# Mutating a minibinder against Legionella hemolysin

The target was hemolysin from Legionella.

Target sequence: MKKISILISLLFINLSYADEPNDQSLKEYCEQSSGQVERMPAQFSTKTGLVEGFSKDFCTFKIDGGFIAVGLGTFASTSPNIAATFIKQLPPISHDSPLFKGKYENPSLNFCKNIGGASIAFLANGGFSNALGQTDMCVFGDGSMVSGWSLIYIANGRKGYHLVRDKIKAEPLAIKMPS

Starting binder sequence: MDLEDMAEDEEEKELVRLYESAKDEESIKKAYRKLKELEKEGRDNFFLLNLKSLIKQKARKKKVVLE

Here is the predicted structure of the unmutated complex.
Amino acid sequence: MKKISILISLLFINLSYADEPNDQSLKEYCEQSSGQVERMPAQFSTKTGLVEGFSKDFCTFKIDGGFIAVGLGTFASTSPNIAATFIKQLPPISHDSPLFKGKYENPSLNFCKNIGGASIAFLANGGFSNALGQTDMCVFGDGSMVSGWSLIYIANGRKGYHLVRDKIKAEPLAIKMPS
Amino acid sequence: MDLEDMAEDEEEKELVRLYESAKDEESIKKAYRKLKELEKEGRDNFFLLNLKSLIKQKARKKKVVLE
Repeated sequence: MKKISILISLLFINLSYADEPNDQSLKEYCEQSSGQVERMPAQFSTKTGLVEGFSKDFCTFKIDGGFIAVGLGTFASTSPNIAATFIKQLPPISHDSPLFKGKYENPSLNFCKNIGGASIAFLANGGFSNALGQTDMCVFGDGSMVSGWSLIYIANGRKGYHLVRDKIKAEPLAIKMPS
Repeated sequence: MDLEDMAEDEEEKELVRLYESAKDEESIKKAYRKLKELEKEGRDNFFLLNLKSLIKQKARKKKVVLE
């Protein structure tokens, strides 16, 4: 009887691991989609310099004439999320849209704020990275995230960017798109 | 990937090179003037909008007044 109980417990442990998503299955999907998994630290400016904060995993795509960064869970999970919904459903945006207006000189920061996100700089080299190698990620309240410029280019059909939209597994949330 | 690789033609590539080499007031103003020239020619795209913000960011850091 104890031997049977131990075998049942070991089988239950294995089923538990098999039934839950893990970083490895997300990484595999990113790579199968021709992306690369990059772990990038958040960076915050202070009076005495840059401070590194928490790190997050991203699925990144280096394409001809482009660089795309999406949160790994945002891209590869089946769980519905805010950023994936915007990636799939955001209509083309006019360059003079009021969504780009606000207090920031970088229009992608105003855009992120106006669609309900918060912009956080992450250390990454590629695309519209600044001289410190930072790119601004639009982060939503559910923890989903996409580069603000990646989202703008996806919505406006920049060559190559639409391929990322087609690979997102998550079904959209019932979010009203900006008009 | 380099910012220049995202440019779609030689005019945009030249603007990127001016921006990346800009280190002082004169070079920052030169990059901004090139941007304004492209805007006057009717260029109306998100790449130029983003480069404009990057040039303004350099200008602010160096206390350069644009326009």

All structures were modelled, and each verdict on whether a mutation helped, hurt or made no difference came from computation, not measurement.

## The start of helix 3 and the binder's loops

Design 1 carried F47Y, early in the binder's third helix, where Phe47 lay against target Phe128 and made a backbone hydrogen bond to target Tyr153. Predicted binding was essentially unchanged, so the starting design remained the reference. Tyr47 kept both interactions, suggesting that the added hydroxyl was tolerated but had little to do.

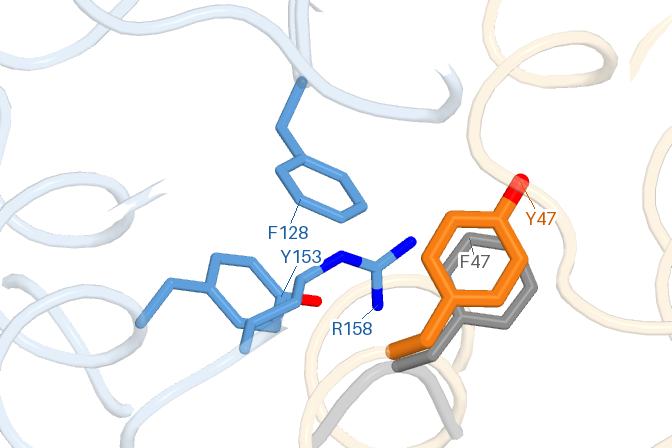
F47Y beside target Phe128, Tyr153 and Arg158, with the old side chain in gray, the new one in orange and target residues in blue. The close-ups each come from a single predicted structure, whose polar contacts are dashed; the discussion ignores those that don't recur across predictions.

Design 2 combined L38I and F46I. Binder Leu38, in helix 2, had no consistent target contact, while Phe46, in helix 3, sat among target His95, Phe100, Trp149, Ile152, Tyr153 and Asn156. The pair was predicted to strengthen binding, and this design became the reference. Ile38 also stayed off the target, and Ile46 kept all the old neighbors except Trp149. Binder Leu49 now reached target Phe100, and binder Asn50 hydrogen-bonded to target Tyr153. A smaller side chain may have let the helix settle against this largely hydrophobic pocket, but neither mutation was tested alone.

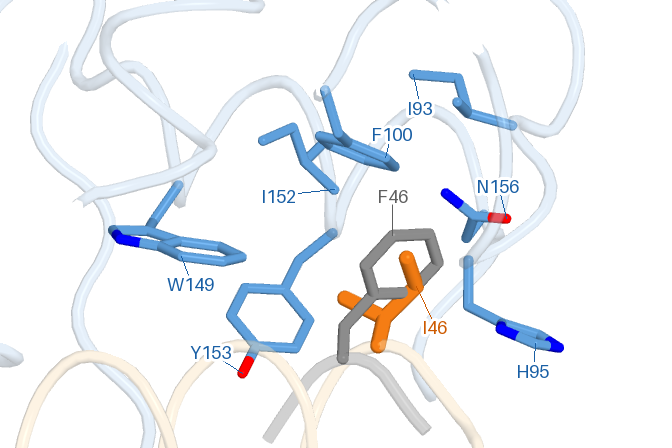
F46I among target Ile93, His95, Phe100, Trp149, Ile152, Tyr153 and Asn156.

Design 3 placed M6D in the N-terminal loop. Binder Met6 touched target Gly65, Gly66, Phe128, Tyr153 and Arg158, and its backbone hydrogen-bonded to that arginine. Predicted binding was far weaker, and the mutation was dropped. No reliable bound arrangement emerged, so there were no new contacts to inspect. A short, charged aspartate was probably a poor substitute for a long nonpolar chain, even with an arginine nearby.

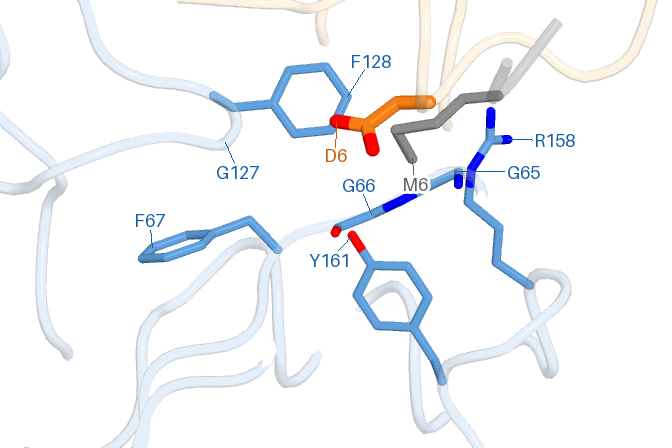
M6D with target residues including Gly65, Gly66, Phe128 and Arg158.

Design 4 introduced I46V where binder Ile46 met target His95, Phe100, Ile152, Tyr153 and Asn156. It was expected to be a weaker binder, and the reference kept isoleucine. Val46 no longer reached Asn156, though the other contacts held. Being one carbon smaller, it likely filled the pocket less completely.

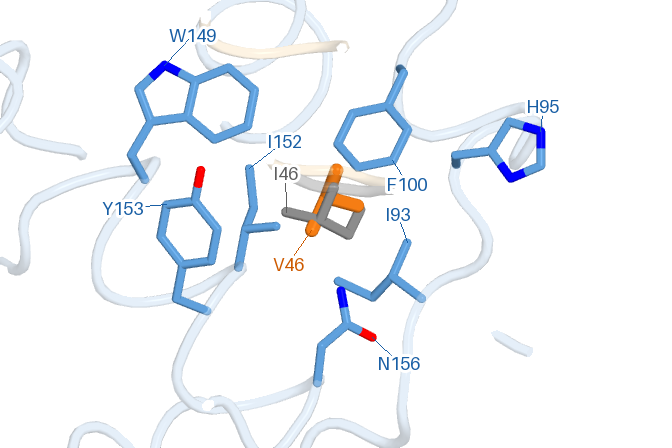
I46V with target residues including His95, Phe100, Ile152, Tyr153 and Asn156.

Design 5 made D44F in the loop before helix 3, where binder Asp44 rested against target His95 and hydrogen-bonded to it. The mutation was predicted to weaken binding sharply and was not kept. The binder could not be placed on the target with confidence. Phenylalanine left this side chain with no polar group, which may have mattered, but there was no trustworthy structure to support that reading.

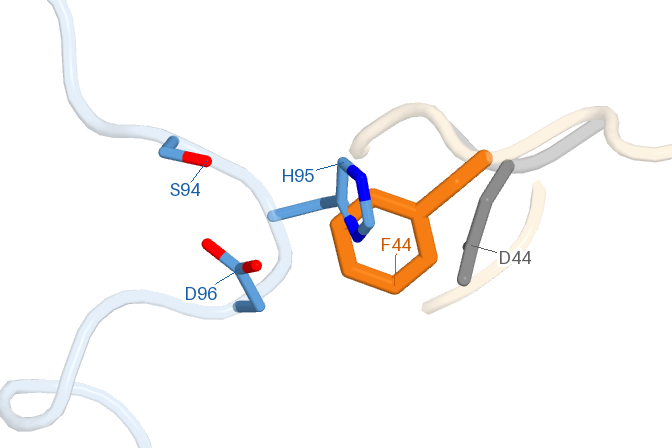
D44F laid onto the reference pose, beside target Ser94, His95 and Asp96.

Design 6 tested N50H in helix 3. Binder Asn50 contacted target Phe128 and Trp149 and hydrogen-bonded to target Tyr153. Predicted binding improved, making this the new reference. His50 preserved those interactions and added a hydrogen bond to Trp149. An imidazole offers a flat ring as well as polar nitrogens, which plausibly suited aromatic neighbors that carry hydrogen-bonding groups of their own.

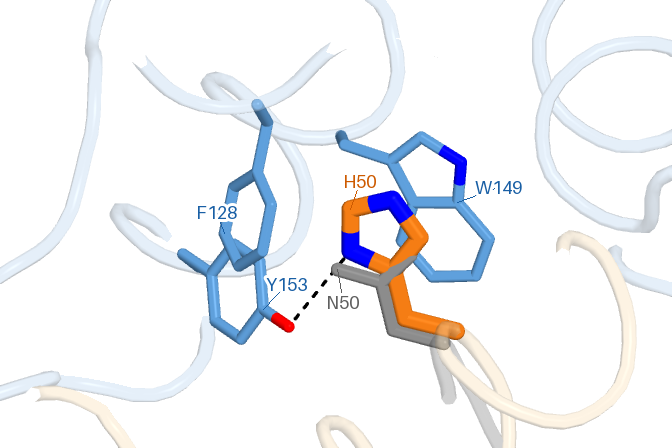
N50H beside target Phe128, Trp149 and Tyr153.

## The N-terminal loop and the target's glycines

Design 7 carried M6I. In the reference, binder Met6 lay across target Gly65, Gly66, Phe128, Tyr153 and Arg158. The mutation was expected to hurt considerably, and methionine stayed. Ile6 made a backbone hydrogen bond to Arg158 and kept most of the contacts, but lost Tyr153. Isoleucine is hydrophobic too, so its shorter reach and its branch next to the backbone were the likelier problems.

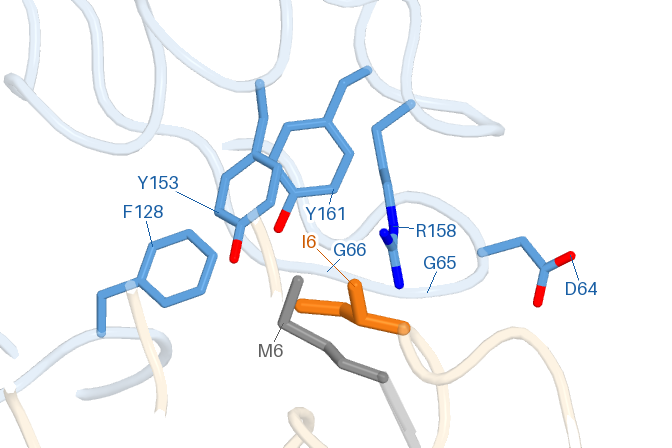
M6I with target residues including Gly65, Gly66, Phe128, Tyr153 and Arg158.

Design 8 paired M6L with L54I. Binder Met6 had the contacts just described, while Leu54, in helix 3, only grazed target Ser129 and Asn130. Predicted binding was greatly reduced, and neither mutation was carried forward. Leu6 touched only target Gly65 and Arg158, with a backbone hydrogen bond to the latter. Ile54 had no lasting contact, and binder Asp5 came against Gly65. Both mutated positions lost contact with the target, so this design alone could not apportion the blame.

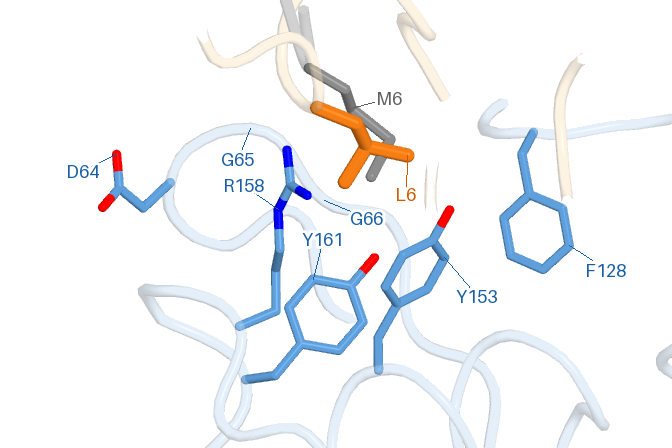
M6L near target Asp64, Gly65, Gly66, Phe128, Tyr153, Arg158 and Tyr161.

Design 9 introduced D2H near the binder's N-terminus, where Asp2 brushed target Gly65. The mutation was expected neither to help nor to hurt, and the reference stood. His2 made the same faint contact, suggesting that neither side chain contributed much there.

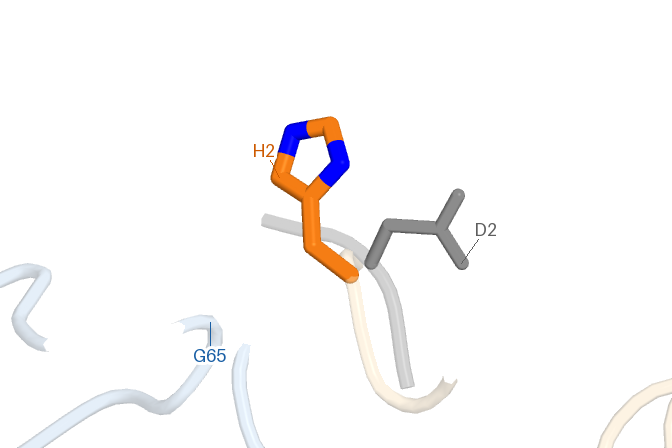
D2H beside target Gly65.

## Along helix 3 and the loop leading into it

Design 10 tested D44Y, again replacing the binder aspartate that touched and hydrogen-bonded to target His95. This design was expected to be a stronger binder and became the reference. Tyr44 lay against His95 without the hydrogen bond. Elsewhere, the backbones of binder Asp2 and target Gly65 formed a hydrogen bond, and binder Gln57 gained contact with target Ala131.

Since phenylalanine had fared so badly here, a ring alone seemed insufficient. Tyrosine's hydroxyl may have kept the position compatible with water while the ring met the histidine. However, only the tyrosine design contained binder His50, and the contacts did not explain the difference.

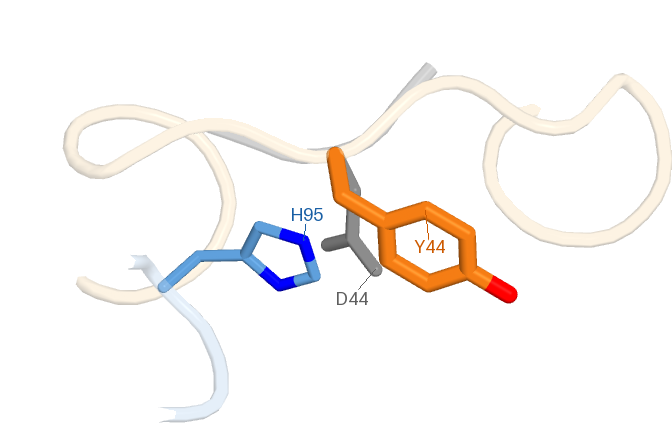
D44Y beside target His95.

Design 11 made F47L. In the current reference, binder Phe47 had only a glancing contact with target Tyr153. Predicted binding was much weaker, so phenylalanine was retained. Leu47 skimmed Tyr153 in the same way, but binder Ile46, Leu54 and Gln57 lost their packing against target His95, Asn130 and Ala131, respectively. Given that tyrosine had been tolerated, an aromatic ring here may have helped position the whole helix despite its slight direct contact.

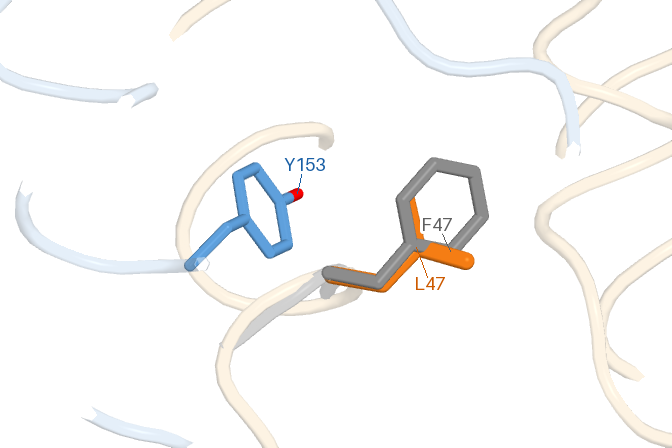
F47L beside target Tyr153.

Design 12 placed K61T toward the far end of helix 3, where binder Lys61 leaned on target Leu132. Predicted binding stayed about the same, and the mutation was not adopted. Thr61 hardly reached Leu132, while binder Ile46 lost contact with target Asn156 and binder Gln57 no longer packed against target Ala131. Those contacts were apparently dispensable in this setting.

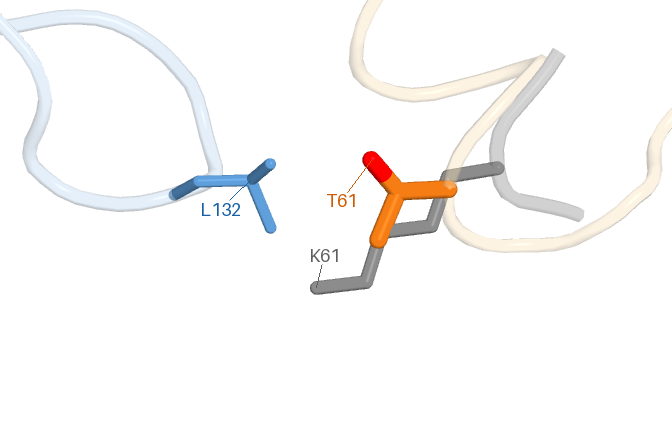
K61T beside target Leu132.

Design 13 carried Q57M, one helical turn earlier. Binder Gln57 touched target Asn130 and Ala131 and hydrogen-bonded to the backbone of Ala131. The mutation was predicted to leave binding roughly as it was, and the reference kept glutamine. Met57 gave up the hydrogen bond and lay against target Asn130 and Leu132. Binder Lys58 and Lys61 both met Ala131, with Lys61 now bonding to its backbone, while binder Ile46 and Ser53 lost target Asn156 and Pro107, respectively. The gains and losses may have cancelled out.

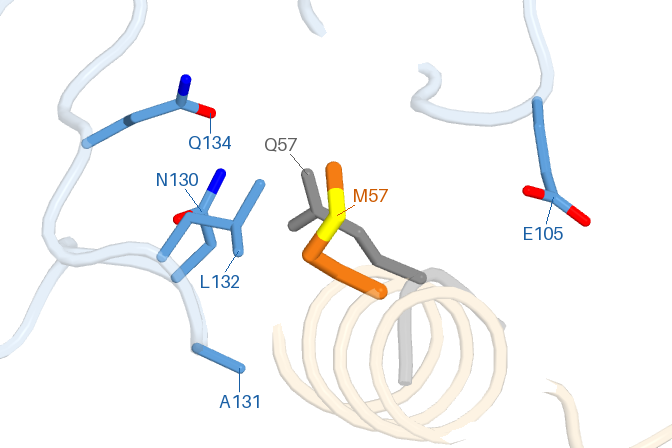
Q57M among target Glu105, Asn130, Ala131, Leu132 and Gln134.

## Around target Tyr153 and Arg158

Design 14 introduced I46A at the pocket where binder Ile46 contacted target His95, Phe100, Ile152, Tyr153 and Asn156. The mutation was expected to hurt and was set aside. Ala46 reached only Tyr153. Farther along the helix, binder Leu54 and Gln57 both lost target Asn130, and Gln57 lost its hydrogen bond to target Ala131. As with valine, an underfilled pocket was the likely cause.

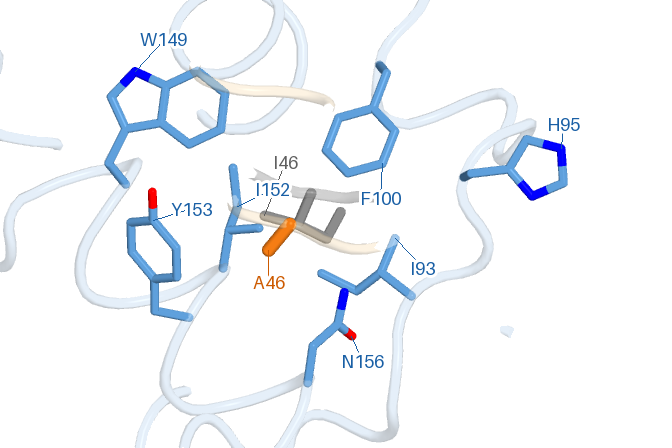
I46A with target residues including His95, Phe100, Ile152, Tyr153 and Asn156.

Design 15 tested F47K, replacing the binder ring that lightly touched target Tyr153. It was expected to be a far weaker binder, and the reference was retained. Lys47 put a positive charge close to target Arg158. Binder Asp2 lost its backbone hydrogen bond to target Gly65, and binder Met6 came away from target Gly65 and Gly66. Charge repulsion may have disturbed the N-terminal loop, although the result with uncharged leucine suggested that losing the ring was costly in itself.

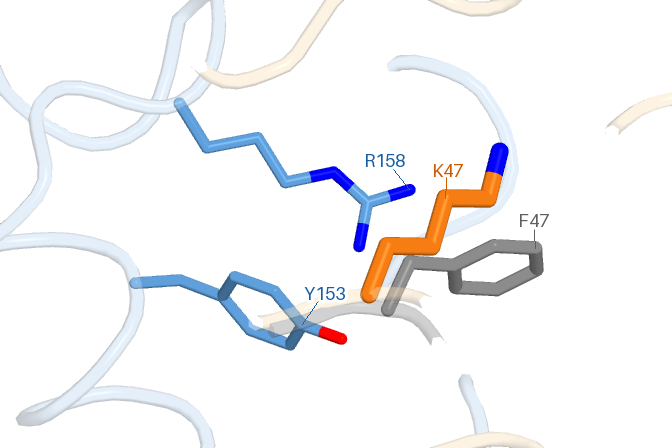
F47K beside target Tyr153 and Arg158.

Design 16 combined I46F and H50N, restoring the starting residues at both positions. Binder Ile46 occupied the pocket running from target His95 and Phe100 to Ile152, Tyr153 and Asn156. Binder His50 touched target Trp149 and Tyr153, hydrogen-bonding to the latter. Together the mutations were predicted to weaken binding severely, and both were discarded. The modelled complex was too uncertain for its contacts to be read. The result agreed with the earlier gains at these positions, but it did not separate the two mutations or explain why residues accommodated at the start fared so poorly alongside binder Ile38 and Tyr44.

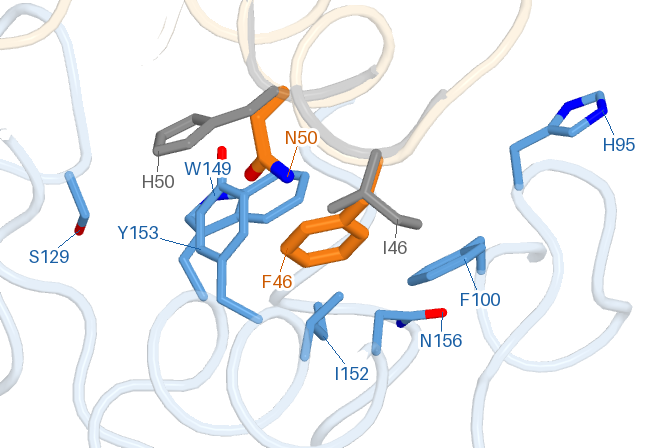
I46F and H50N laid onto the reference pose, with target His95, Phe100, Ser129, Trp149, Ile152, Tyr153 and Asn156.

Design 17 made M6L on its own. Binder Met6 contacted target Gly65, Gly66, Tyr153 and Arg158, with a backbone hydrogen bond to the arginine. Predicted binding was greatly reduced, this time without any mutation at position 54, and methionine stayed. Leu6 kept Gly66, Arg158 and the hydrogen bond and picked up target Phe128, but lost Gly65 and Tyr153. Binder Asp5 moved against Gly65, while binder Ile46 and Leu54 lost target Asn156 and Asn130, respectively. Every branched replacement at position 6 had lost Tyr153, suggesting that methionine's length and flexibility were needed to span this site.

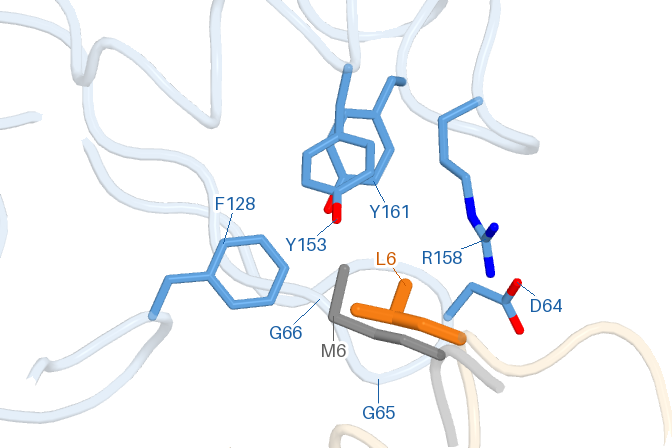
M6L with target residues including Gly65, Gly66, Phe128, Tyr153 and Arg158.

## The whole interface

The best design overall was design 10, carrying L38I, D44Y, F46I and N50H. Its predicted binding was far stronger than that of the starting design, and its interface was modelled with confidence.

Final binder sequence: MDLEDMAEDEEEKELVRLYESAKDEESIKKAYRKLKEIEKEGRYNIFLLHLKSLIKQKARKKKVVLE

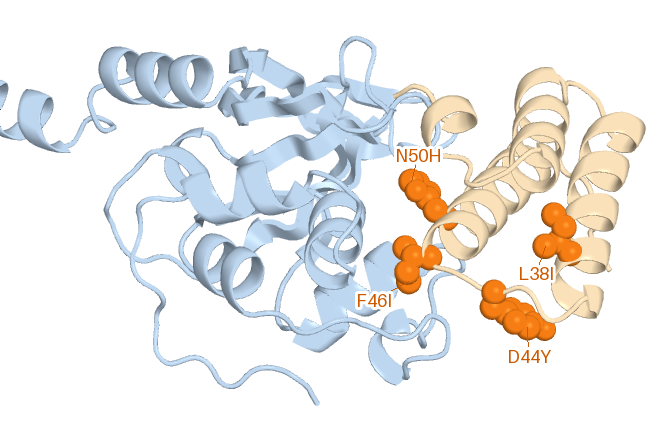
The final complex, with the target in pale blue, the binder in pale orange and the side chains that differ from the start as orange spheres.

The predictions favored a binder that laid helix 3 across the target's aromatic patch of Phe100, Trp149 and Tyr153. At binder position 46 they preferred a medium-sized hydrophobic side chain: isoleucine did better than valine or alanine, though its advantage over phenylalanine was seen only in paired mutations. Histidine was favored at position 50, where it offered both a ring and a hydrogen bond to target Tyr153. At position 44, tyrosine against target His95 did best. In the N-terminal loop, the predictions consistently favored a long, unbranched methionine at position 6, stretching from target Gly65 and Gly66 to Tyr153 and Arg158. Binder position 47 called for an aromatic ring, either phenylalanine or tyrosine.

Binder positions 2, 57 and 61 each tolerated the one replacement tried. Binder Leu49 on the aromatic patch and the salt bridge from binder Arg60 to target Glu105 were present in both the starting and final designs, but were never tested. The changes to avoid, by these predictions, were branched or acidic residues at position 6, phenylalanine at 44, side chains smaller than isoleucine at 46, and loss of the ring at 47, whether to leucine or to a positive charge beside target Arg158.